Student: An arginine on a strand of the target, Darcynin 1, is surrounded by tyrosines and acidic side chains from this antibody Fv's light chain. What does the site around it favor?

Target: MRYGIVLTCTVTPRWLALSREERDAMRAAHLDPVFAAYADRVRARFFDAEAFNGRFSDFAVLETDDLGAYYFLVEALRDTPLVSEGHFVLGEVFLGVEDGFQAYQRALAEGAGSR

Starting design: VH: EVQLVESGGGLVQPGGSLRLSCAASGFDIIASAMNWVRQAPGKGLEWVGEIRDDFLGDTTHYAESVKGRFTISRDDSKNSLYLQMNSLKTEDTAVYYCARLRGFSTTPGSSYNRIDPWGQGTTVTVSS VL: DIVMTQTPLSLSVTPGQPASISCKSSQSLVTSFGYNYLNWVLQKPGQSPQRLIYEASNRASGVPDRFSGSGSGTDFTLKISRVEAEDVGVYYCMQDYGYPTFGQGTKLEIK

Predicted structure:
């Protein structure tokens, strides 16, 4: 079963006070390794969103067939200085099943086929 | 550096058993979906099975040709993957590889280079 | 199981000439988010397999730019713009949309 996940987050004034070079270093040291560790099971795309609302500054669109890997990825994110020292605040999570209704219909057809 | 080393292959009679090992270094084996792949002499690559961690512990899946006879497990303390092969048949004769087969997305804005080597393989021969 | 079908099963190529390998899957390997779950793997003579291409078109680290992958959904192509002697071996497409499965392999030889 394949899942789509939207994870929102907000950068804080502490993050915004960093220079571009410092932000790049923080991403390379703390963000990139977390996603790389789970990249075989969790695919991710990132979007800047600050121009389109006032509630969050960024979101990621994640895809996985392994919610356990997603959960461990988020735990690892929370352990980085990006989150633990207040540069990023993790926001809302939206979770869905890709083609879940079609999967349900296939399950009904397999049950009907047995009788 | 990421490395996978298979061992435990050998000659066994039909109906026998054998246990293969795969030692991983440079990454935590529990963080990845790990696979066994085999190659019969002169033939192509055939997926054997996969193990991954989920909420309820390790989850395994097998090719139909080995289901019920082969069992994949792993040991976090040794960073090792295992393949227990029971009720071996002559058609199980192959070189066995462990591998991380699933593709990956690179991290955003990153030039991160992930190398997914296969091991050298270990040979299993099933004959009378 | 997702069936992967390669054509041709064998190629004989003069060095410096292009080569092209086709792979077709029995079901779509692309998701609503646009990810193609298709890989190309090379096994050189006497060696272990190695990944060349992931996500249909992305070269793995250290793979020369003469290798390119294209396609989406069910139809995929690996191209080698100028074949070199070290390119000999067997090329497999492999899907990771579901439990992994491989094509039959395409043996590349030098004339």
């Amino acid at each position: 079963m394949r899942y789509g996940i939207v994870l929102t987050c907000t950068v804080t004034p502490r993050w915004l006070a960093l220079s571009r070079e410092e932000r790049d270093a923080m991403r390379a040291a703390h963000l990139d390794p977390v996603f790389a560790a789970y990249a075989d099971r969790v695919r991710a795309r990132f979007f800047d969103a600050e121009a389109f609302n006032g509630r969050f500054s960024d979101f990621a669109v994640l895809e996985t067939d392994d919610l356990g890997a997603y959960y461990f990825l988020v735990e690892a994110l929370r352990d980085t200085p990006l989150v633990s020292e207040g540069h990023f605040v993790l926001g809302e999570v939206f979770l869905g099943v890709e083609d879940g209704f079609q999967a349900y219909q296939r399950a009904l057809a397999e049950g009907a086929g047995s009788r | 550096e990421v490395q996978l080393v298979e061992s435990g292959g050998g000659l066994v009679q039909p109906g026998g058993s054998l246990r293969l090992s795969c030692a991983a270094s440079g990454f935590d084996i529990i963080a990845s979906a790990m696979n066994w792949v085999r190659q019969a002499p002169g033939k192509g690559l055939e997926w054997v099975g996969e193990i991954r961690d989920d909420f309820l512990g390790d989850t395994t899946h097998y090719a139909e040709s080995v289901k019920g006879r082969f069992t994949i497990s792993r040991d976090d303390s040794k960073n090792s993957l295992y393949l227990q092969m029971n009720s071996l048949k002559t058609e199980d004769t192959a070189v066995y590889y462990c591998a991380r087969l699933r593709g990956f997305s690179t991290t955003p804005g990153s030039s991160y280079n992930r190398i997914d080597p296969w091991g050298q393989g270990t040979t299993v021969t099933v004959s009378s | 199981d997702i069936v992967m079908t390669q054509t041709p099963l064998s190629l004989s190529v003069t060095p410096g000439q292009p080569a092209s390998i086709s792979c077709k899957s029995s079901q779509s390997l692309v998701t609503s988010f646009g990810y193609n779950y298709l890989n190309w793997v090379l096994q050189k003579p006497g060696q272990s397999p190695q990944r060349l291409i992931y996500e249909a078109s992305n070269r793995a680290s250290g793979v020369p730019d003469r290798f390119s992958g294209s396609g989406s959904g069910t139809d995929f192509t690996l191209k080698i713009s100028r074949v070199e002697a070290e390119d000999v071996g067997v090329y497999y497409c492999m899907q990771d949309y579901g439990y992994p499965t491989f094509g039959q392999g395409t043996k590349l030889e030098i004339k």

Tutor: The structures and binding changes we discuss are all computed, with no measurement to confirm them. Numbering runs sequentially along each chain, making your arginine R43. Binder residues are labelled heavy-chain or light-chain; the rest are the target's.

Student: The first trial is heavy-chain S105F, where serine rests against R43. Would it hurt the binder's grip?

Tutor: No, predicted binding holds about steady, so the starting design remains the current lead. Phenylalanine keeps R43 and also reaches A44, apparently for little gain.

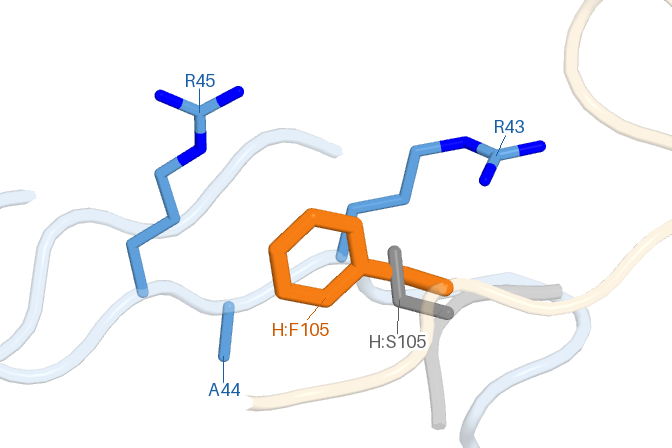
Heavy-chain S105F, with the old side chain gray, the new one orange, and target R43, A44 and R45 blue. Dashes in these pictures mark polar contacts in a single prediction; the text counts only contacts that most of the models share.

Student: Heavy-chain D53 has a backbone hydrogen bond to R41 and touches F72, while heavy-chain R114 forms a salt bridge with D40. Would D53N+R114E make binding worse or better?

Tutor: Worse, by prediction, with no reliable pose to show new contacts. Glutamate might repel D40, but the edits aren't separated.

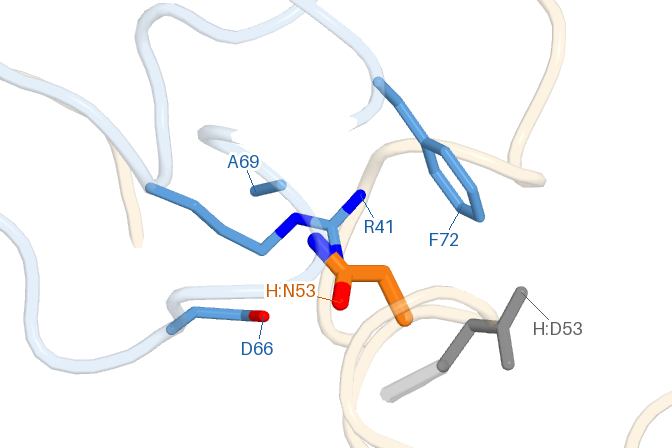
Heavy-chain D53N laid onto the earlier pose, near target R41, D66 and F72.

Student: Heavy-chain R52 makes salt bridges with D65 and D66. Does R52Y tighten or loosen the modelled complex?

Tutor: It loosens it. The pose is uncertain, but a neutral tyrosine probably cannot replace arginine's attraction to that acidic loop.

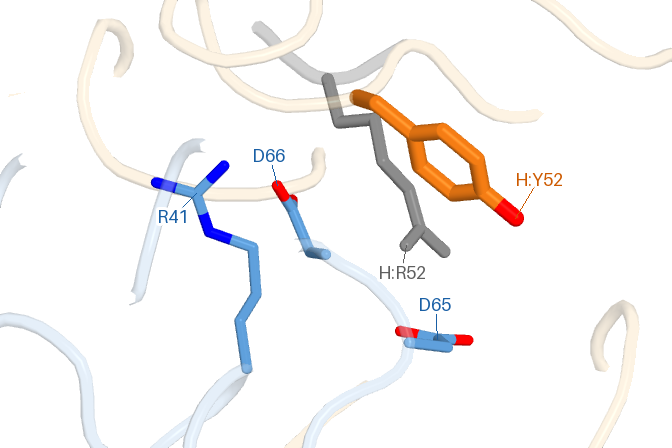
Heavy-chain R52Y laid onto the earlier pose, near target R41, D65 and D66.

Student: Next is heavy-chain Y112I + light-chain Y35F+Y37W. These tyrosines touch, respectively, A36; R43, R45 and E63; and R2, R43 and E63. Would the grip suffer?

Tutor: Yes, binding is expected to weaken, and no clear pose emerges. Losing the hydrogen bond from light-chain Y37 to E63 could matter, though any of these edits might contribute.

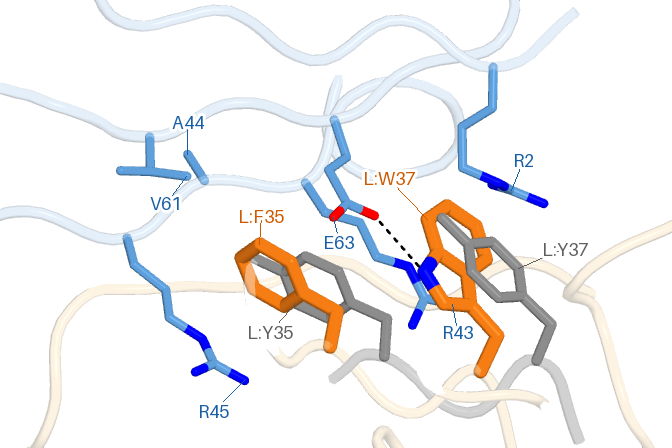
Light-chain Y35F+Y37W with target R2, R43, R45 and E63.

Student: Heavy-chain F55 lies against G68 and Y71, and light-chain Y97 has a backbone hydrogen bond to R2. Is heavy-chain F55I + light-chain Y97P better or worse?

Tutor: Predicted binding is worse, and the new contacts are unknown. Isoleucine may cover the helix less well than a flat ring, or proline may distort the light-chain loop.

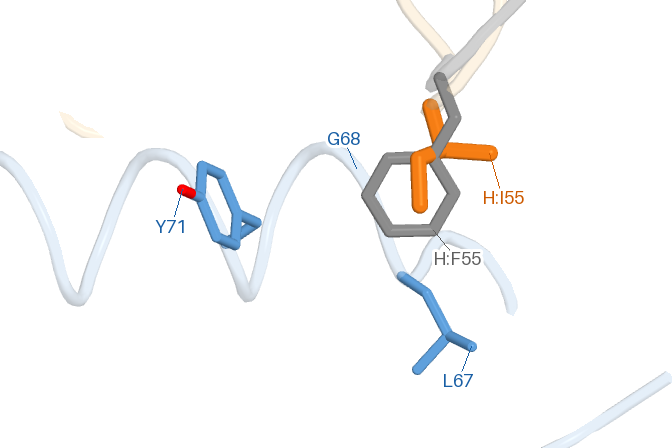
Heavy-chain F55I laid onto the earlier pose, beside target L67, G68 and Y71.

Student: Heavy-chain A33 touches R41, with a backbone hydrogen bond to D40. Light-chain F33 touches G4, V61 and E63, with one to R45. Does heavy-chain A33L + light-chain F33L tighten or loosen the complex?

Tutor: The modelled complex loosens, without settling into a trustworthy pose. Leucine could crowd alanine's spot or fill the ring's poorly; this trial cannot say which.

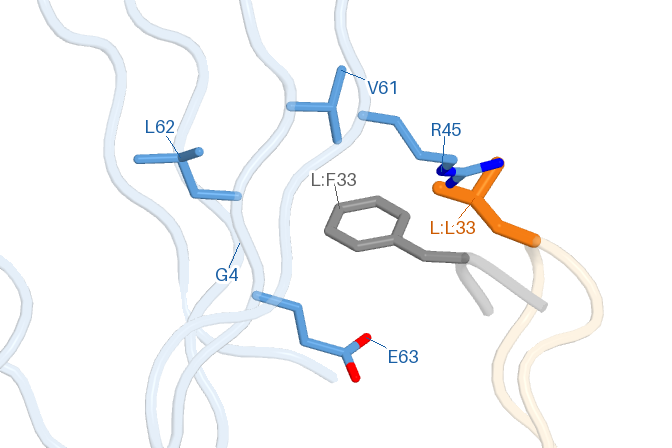
Light-chain F33L laid onto the earlier pose, near target G4, R45, V61 and E63.

Student: Light-chain F33I+Y37D+Y97S replaces aromatics whose partners include V61, E63, R43 and R2. Would that weaken the hold?

Tutor: Yes, the prediction is weaker binding. The geometry is unresolved, but aromatic packing is probably lost, and aspartate might repel E63.

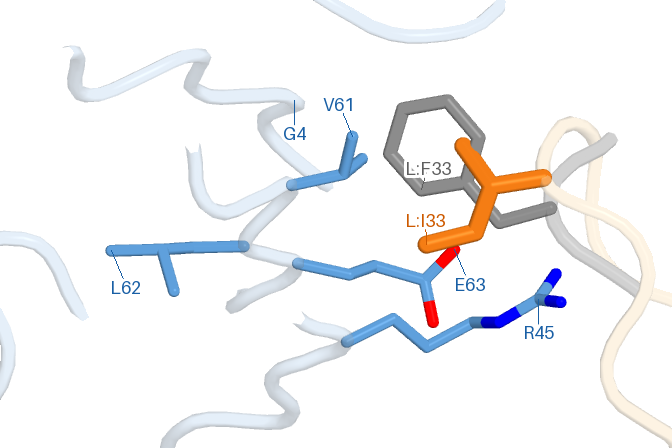
Light-chain F33I with target G4, R45, V61 and E63.

Student: Would heavy-chain D53Q, at the aspartate meeting R41 and F72, bind worse or better?

Tutor: Better in the model, so it becomes the current lead. Glutamine keeps the same contacts, which leaves the gain largely unexplained. Elsewhere, heavy-chain A31 reaches A37 and heavy-chain D54 nears the like-charged D66, while heavy-chain R102 loses its packing against D40, as does light-chain E55 against R43.

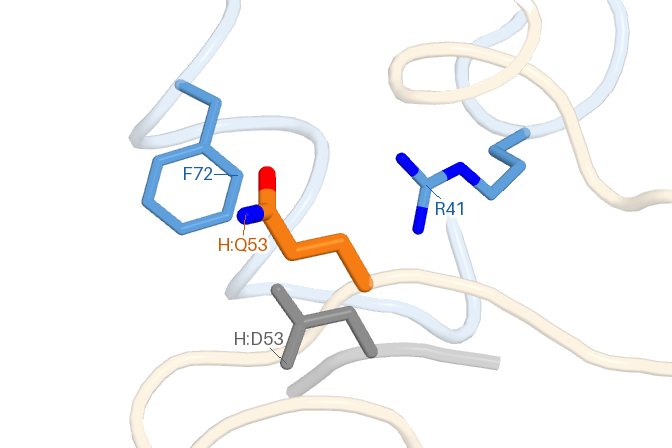
Heavy-chain D53Q with target R41 and F72.

Student: On that lead, heavy-chain A33L+D54N changes the alanine against D40 and R41 and the aspartate near D66. Tighter or looser?

Tutor: Far looser, as computed, with no dependable pose. Both variants containing heavy-chain A33L lose ground, suggesting little room there, though neither isolates it.

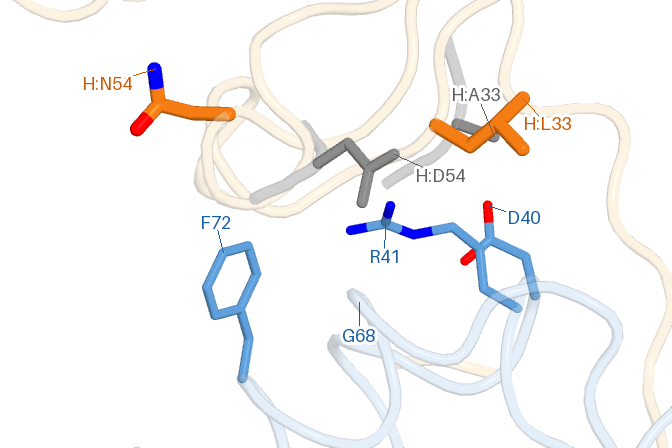
Heavy-chain A33L+D54N laid onto the earlier pose, near target D40, R41, G68 and F72.

Student: Heavy-chain S105I + light-chain Y97M alters the serine against R43 and the tyrosine against R2. Would it hurt?

Tutor: Yes, predicted binding falls sharply. Isoleucine still touches R43; methionine keeps the backbone bond to R2 but loses the packing. Heavy-chain G103 loses its backbone bond to R43 and heavy-chain A31 leaves A37, despite new packing elsewhere against L67 and D40. Perhaps the branched isoleucine strains its loop, or R2 prefers a ring.

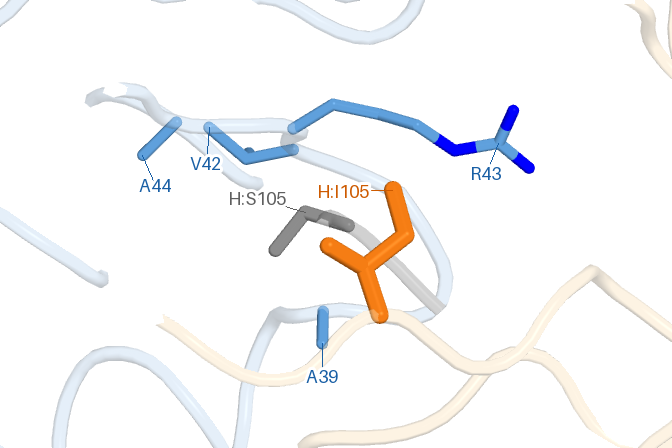
Heavy-chain S105I with target A39, V42, R43 and A44.

Student: Consider heavy-chain A31P+D54N + light-chain F33L. The alanine contacts A37, Y38 and R41, the aspartate neighbors D66, and the phenylalanine covers G4, V61 and E63. Worse or better?

Tutor: Better, by prediction, and all three edits join the current lead. Proline keeps alanine's contacts, asparagine grazes G68 and F72, and leucine retains V61 and E63. Heavy-chain R114 gains packing against D40. Proline may stiffen its loop and asparagine may relieve repulsion, but no edit earns sole credit. Two of them also appear in the losing heavy-chain A33L variants, which deepens suspicion of that edit.

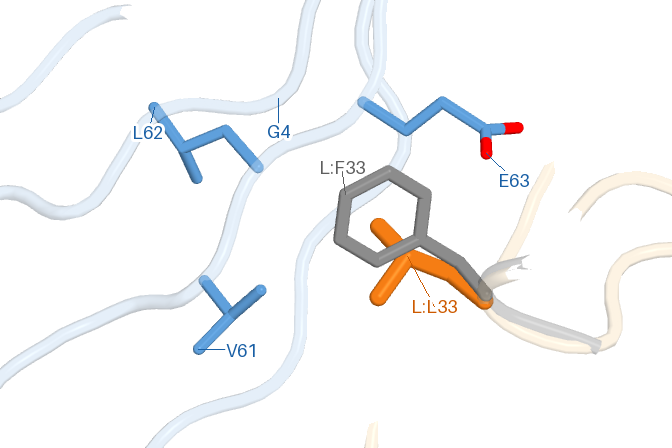
Light-chain F33L with target G4, V61 and E63.

Student: Heavy-chain R52H+F104D+R114Y replaces the arginine pairing with D65 and D66, the ring on A39, and the arginine bonded to D40 and A36's backbone. Does the complex tighten or loosen?

Tutor: It loosens greatly in the model, and its arrangement is unclear. Removing positive charges while adding a negative one probably suits these acidic patches badly.

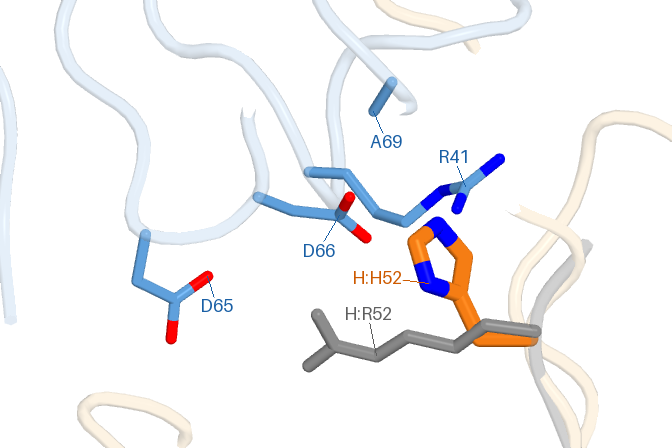
Heavy-chain R52H laid onto the earlier pose, near target R41, D65 and D66.

Student: Would heavy-chain F104H alone, changing the ring on A39, harm the grip?

Tutor: Yes, expected binding is far weaker. There is no reliable pose to inspect, but the smaller, more polar histidine likely makes a poorer partner for alanine's methyl group.

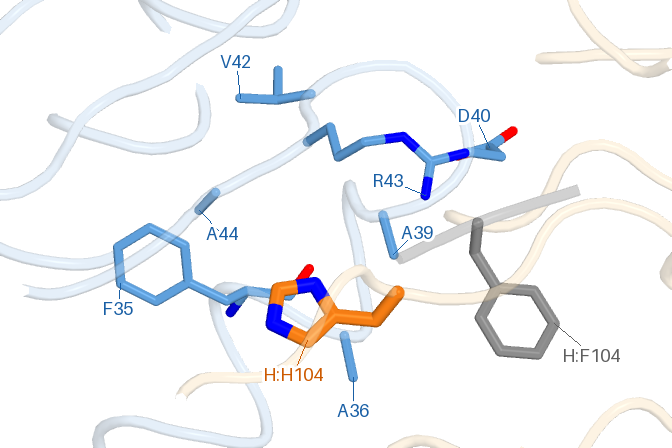
Heavy-chain F104H with target F35, A36, A39 and D40.

Student: In heavy-chain S32Y+S105G+Y112F, the first serine brushes A37, D40 and R41, the second touches R43 and hydrogen-bonds to A44's backbone, and the tyrosine meets D32 and A36. Better or worse?

Tutor: Far worse, as predicted, with the new contacts uncertain. Tyrosine might crowd the helix, glycine gives up a bonding side chain, and phenylalanine lacks a hydroxyl; their effects cannot be untangled.

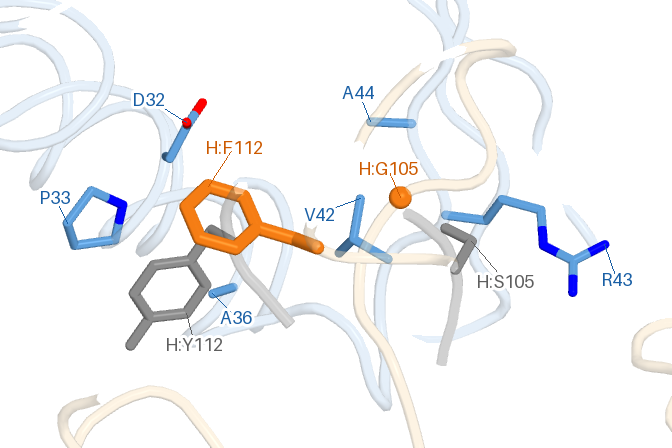
Heavy-chain S105G+Y112F with target D32, A36, R43 and A44.

Student: Heavy-chain S32A+L56G changes that lightly touching serine and a leucine with no lasting target contact. Does it tighten or loosen things?

Tutor: It tightens the modelled complex and becomes the current lead. Alanine brushes the same residues, and glycine has no steady partner. However, heavy-chain R100 now engages D40 and hydrogen-bonds to the backbones of A36 and A37. Heavy-chain R114 loses its A36 bond and D40 salt bridge, and heavy-chain S105 leaves R43. The benefit may be indirect, through loops resettling.

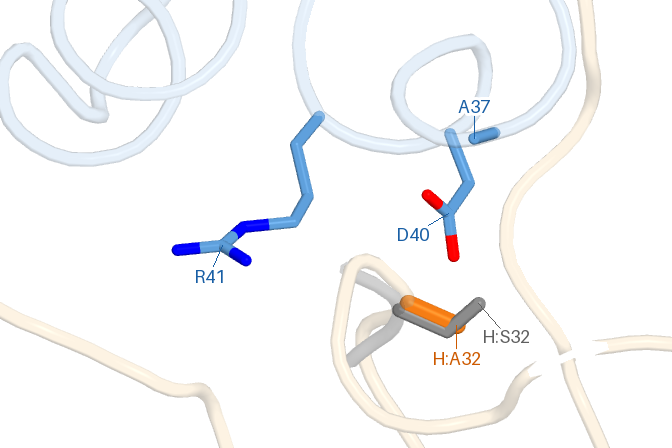
Heavy-chain S32A with target A37, D40 and R41.

Student: Which design is best overall?

Tutor: This one, with heavy-chain A31P+S32A+D53Q+D54N+L56G + light-chain F33L. It is predicted to bind far better than the start, and its interface is confidently modelled.

Final design: VH: EVQLVESGGGLVQPGGSLRLSCAASGFDIIPAAMNWVRQAPGKGLEWVGEIRQNFGGDTTHYAESVKGRFTISRDDSKNSLYLQMNSLKTEDTAVYYCARLRGFSTTPGSSYNRIDPWGQGTTVTVSS VL: DIVMTQTPLSLSVTPGQPASISCKSSQSLVTSLGYNYLNWVLQKPGQSPQRLIYEASNRASGVPDRFSGSGSGTDFTLKISRVEAEDVGVYYCMQDYGYPTFGQGTKLEIK

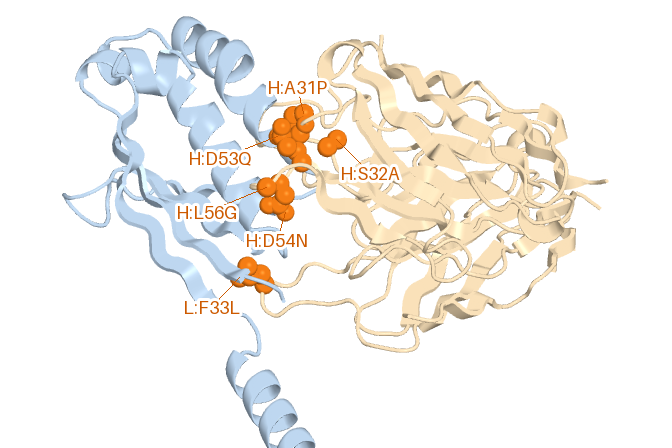
The final complex, with the target pale blue, the binder pale orange, and side chains differing from the start as orange spheres.

Student: So what does this target want from a binder?

Tutor: The predictions favor matched charges: heavy-chain R52 at D65 and D66, heavy-chain R100 at D40, and light-chain E55 and D96 at R43. They favor rings too: heavy-chain F104 on A39, heavy-chain F55 along the Y71 helix, and light-chain Y35, Y37 and Y97 around R2, R43 and E63. Near R41, they prefer glutamine at heavy-chain 53 and, judging from combined edits, compact residues at heavy-chain 31 to 33 and a neutral one at 54. Leucine appears sufficient at light-chain 33.

They most directly disfavor tyrosine at heavy-chain 52 and histidine at heavy-chain 104. Less certainly, they warn against enlarging heavy-chain A33, replacing those light-chain tyrosines, or placing acids beside the target's own.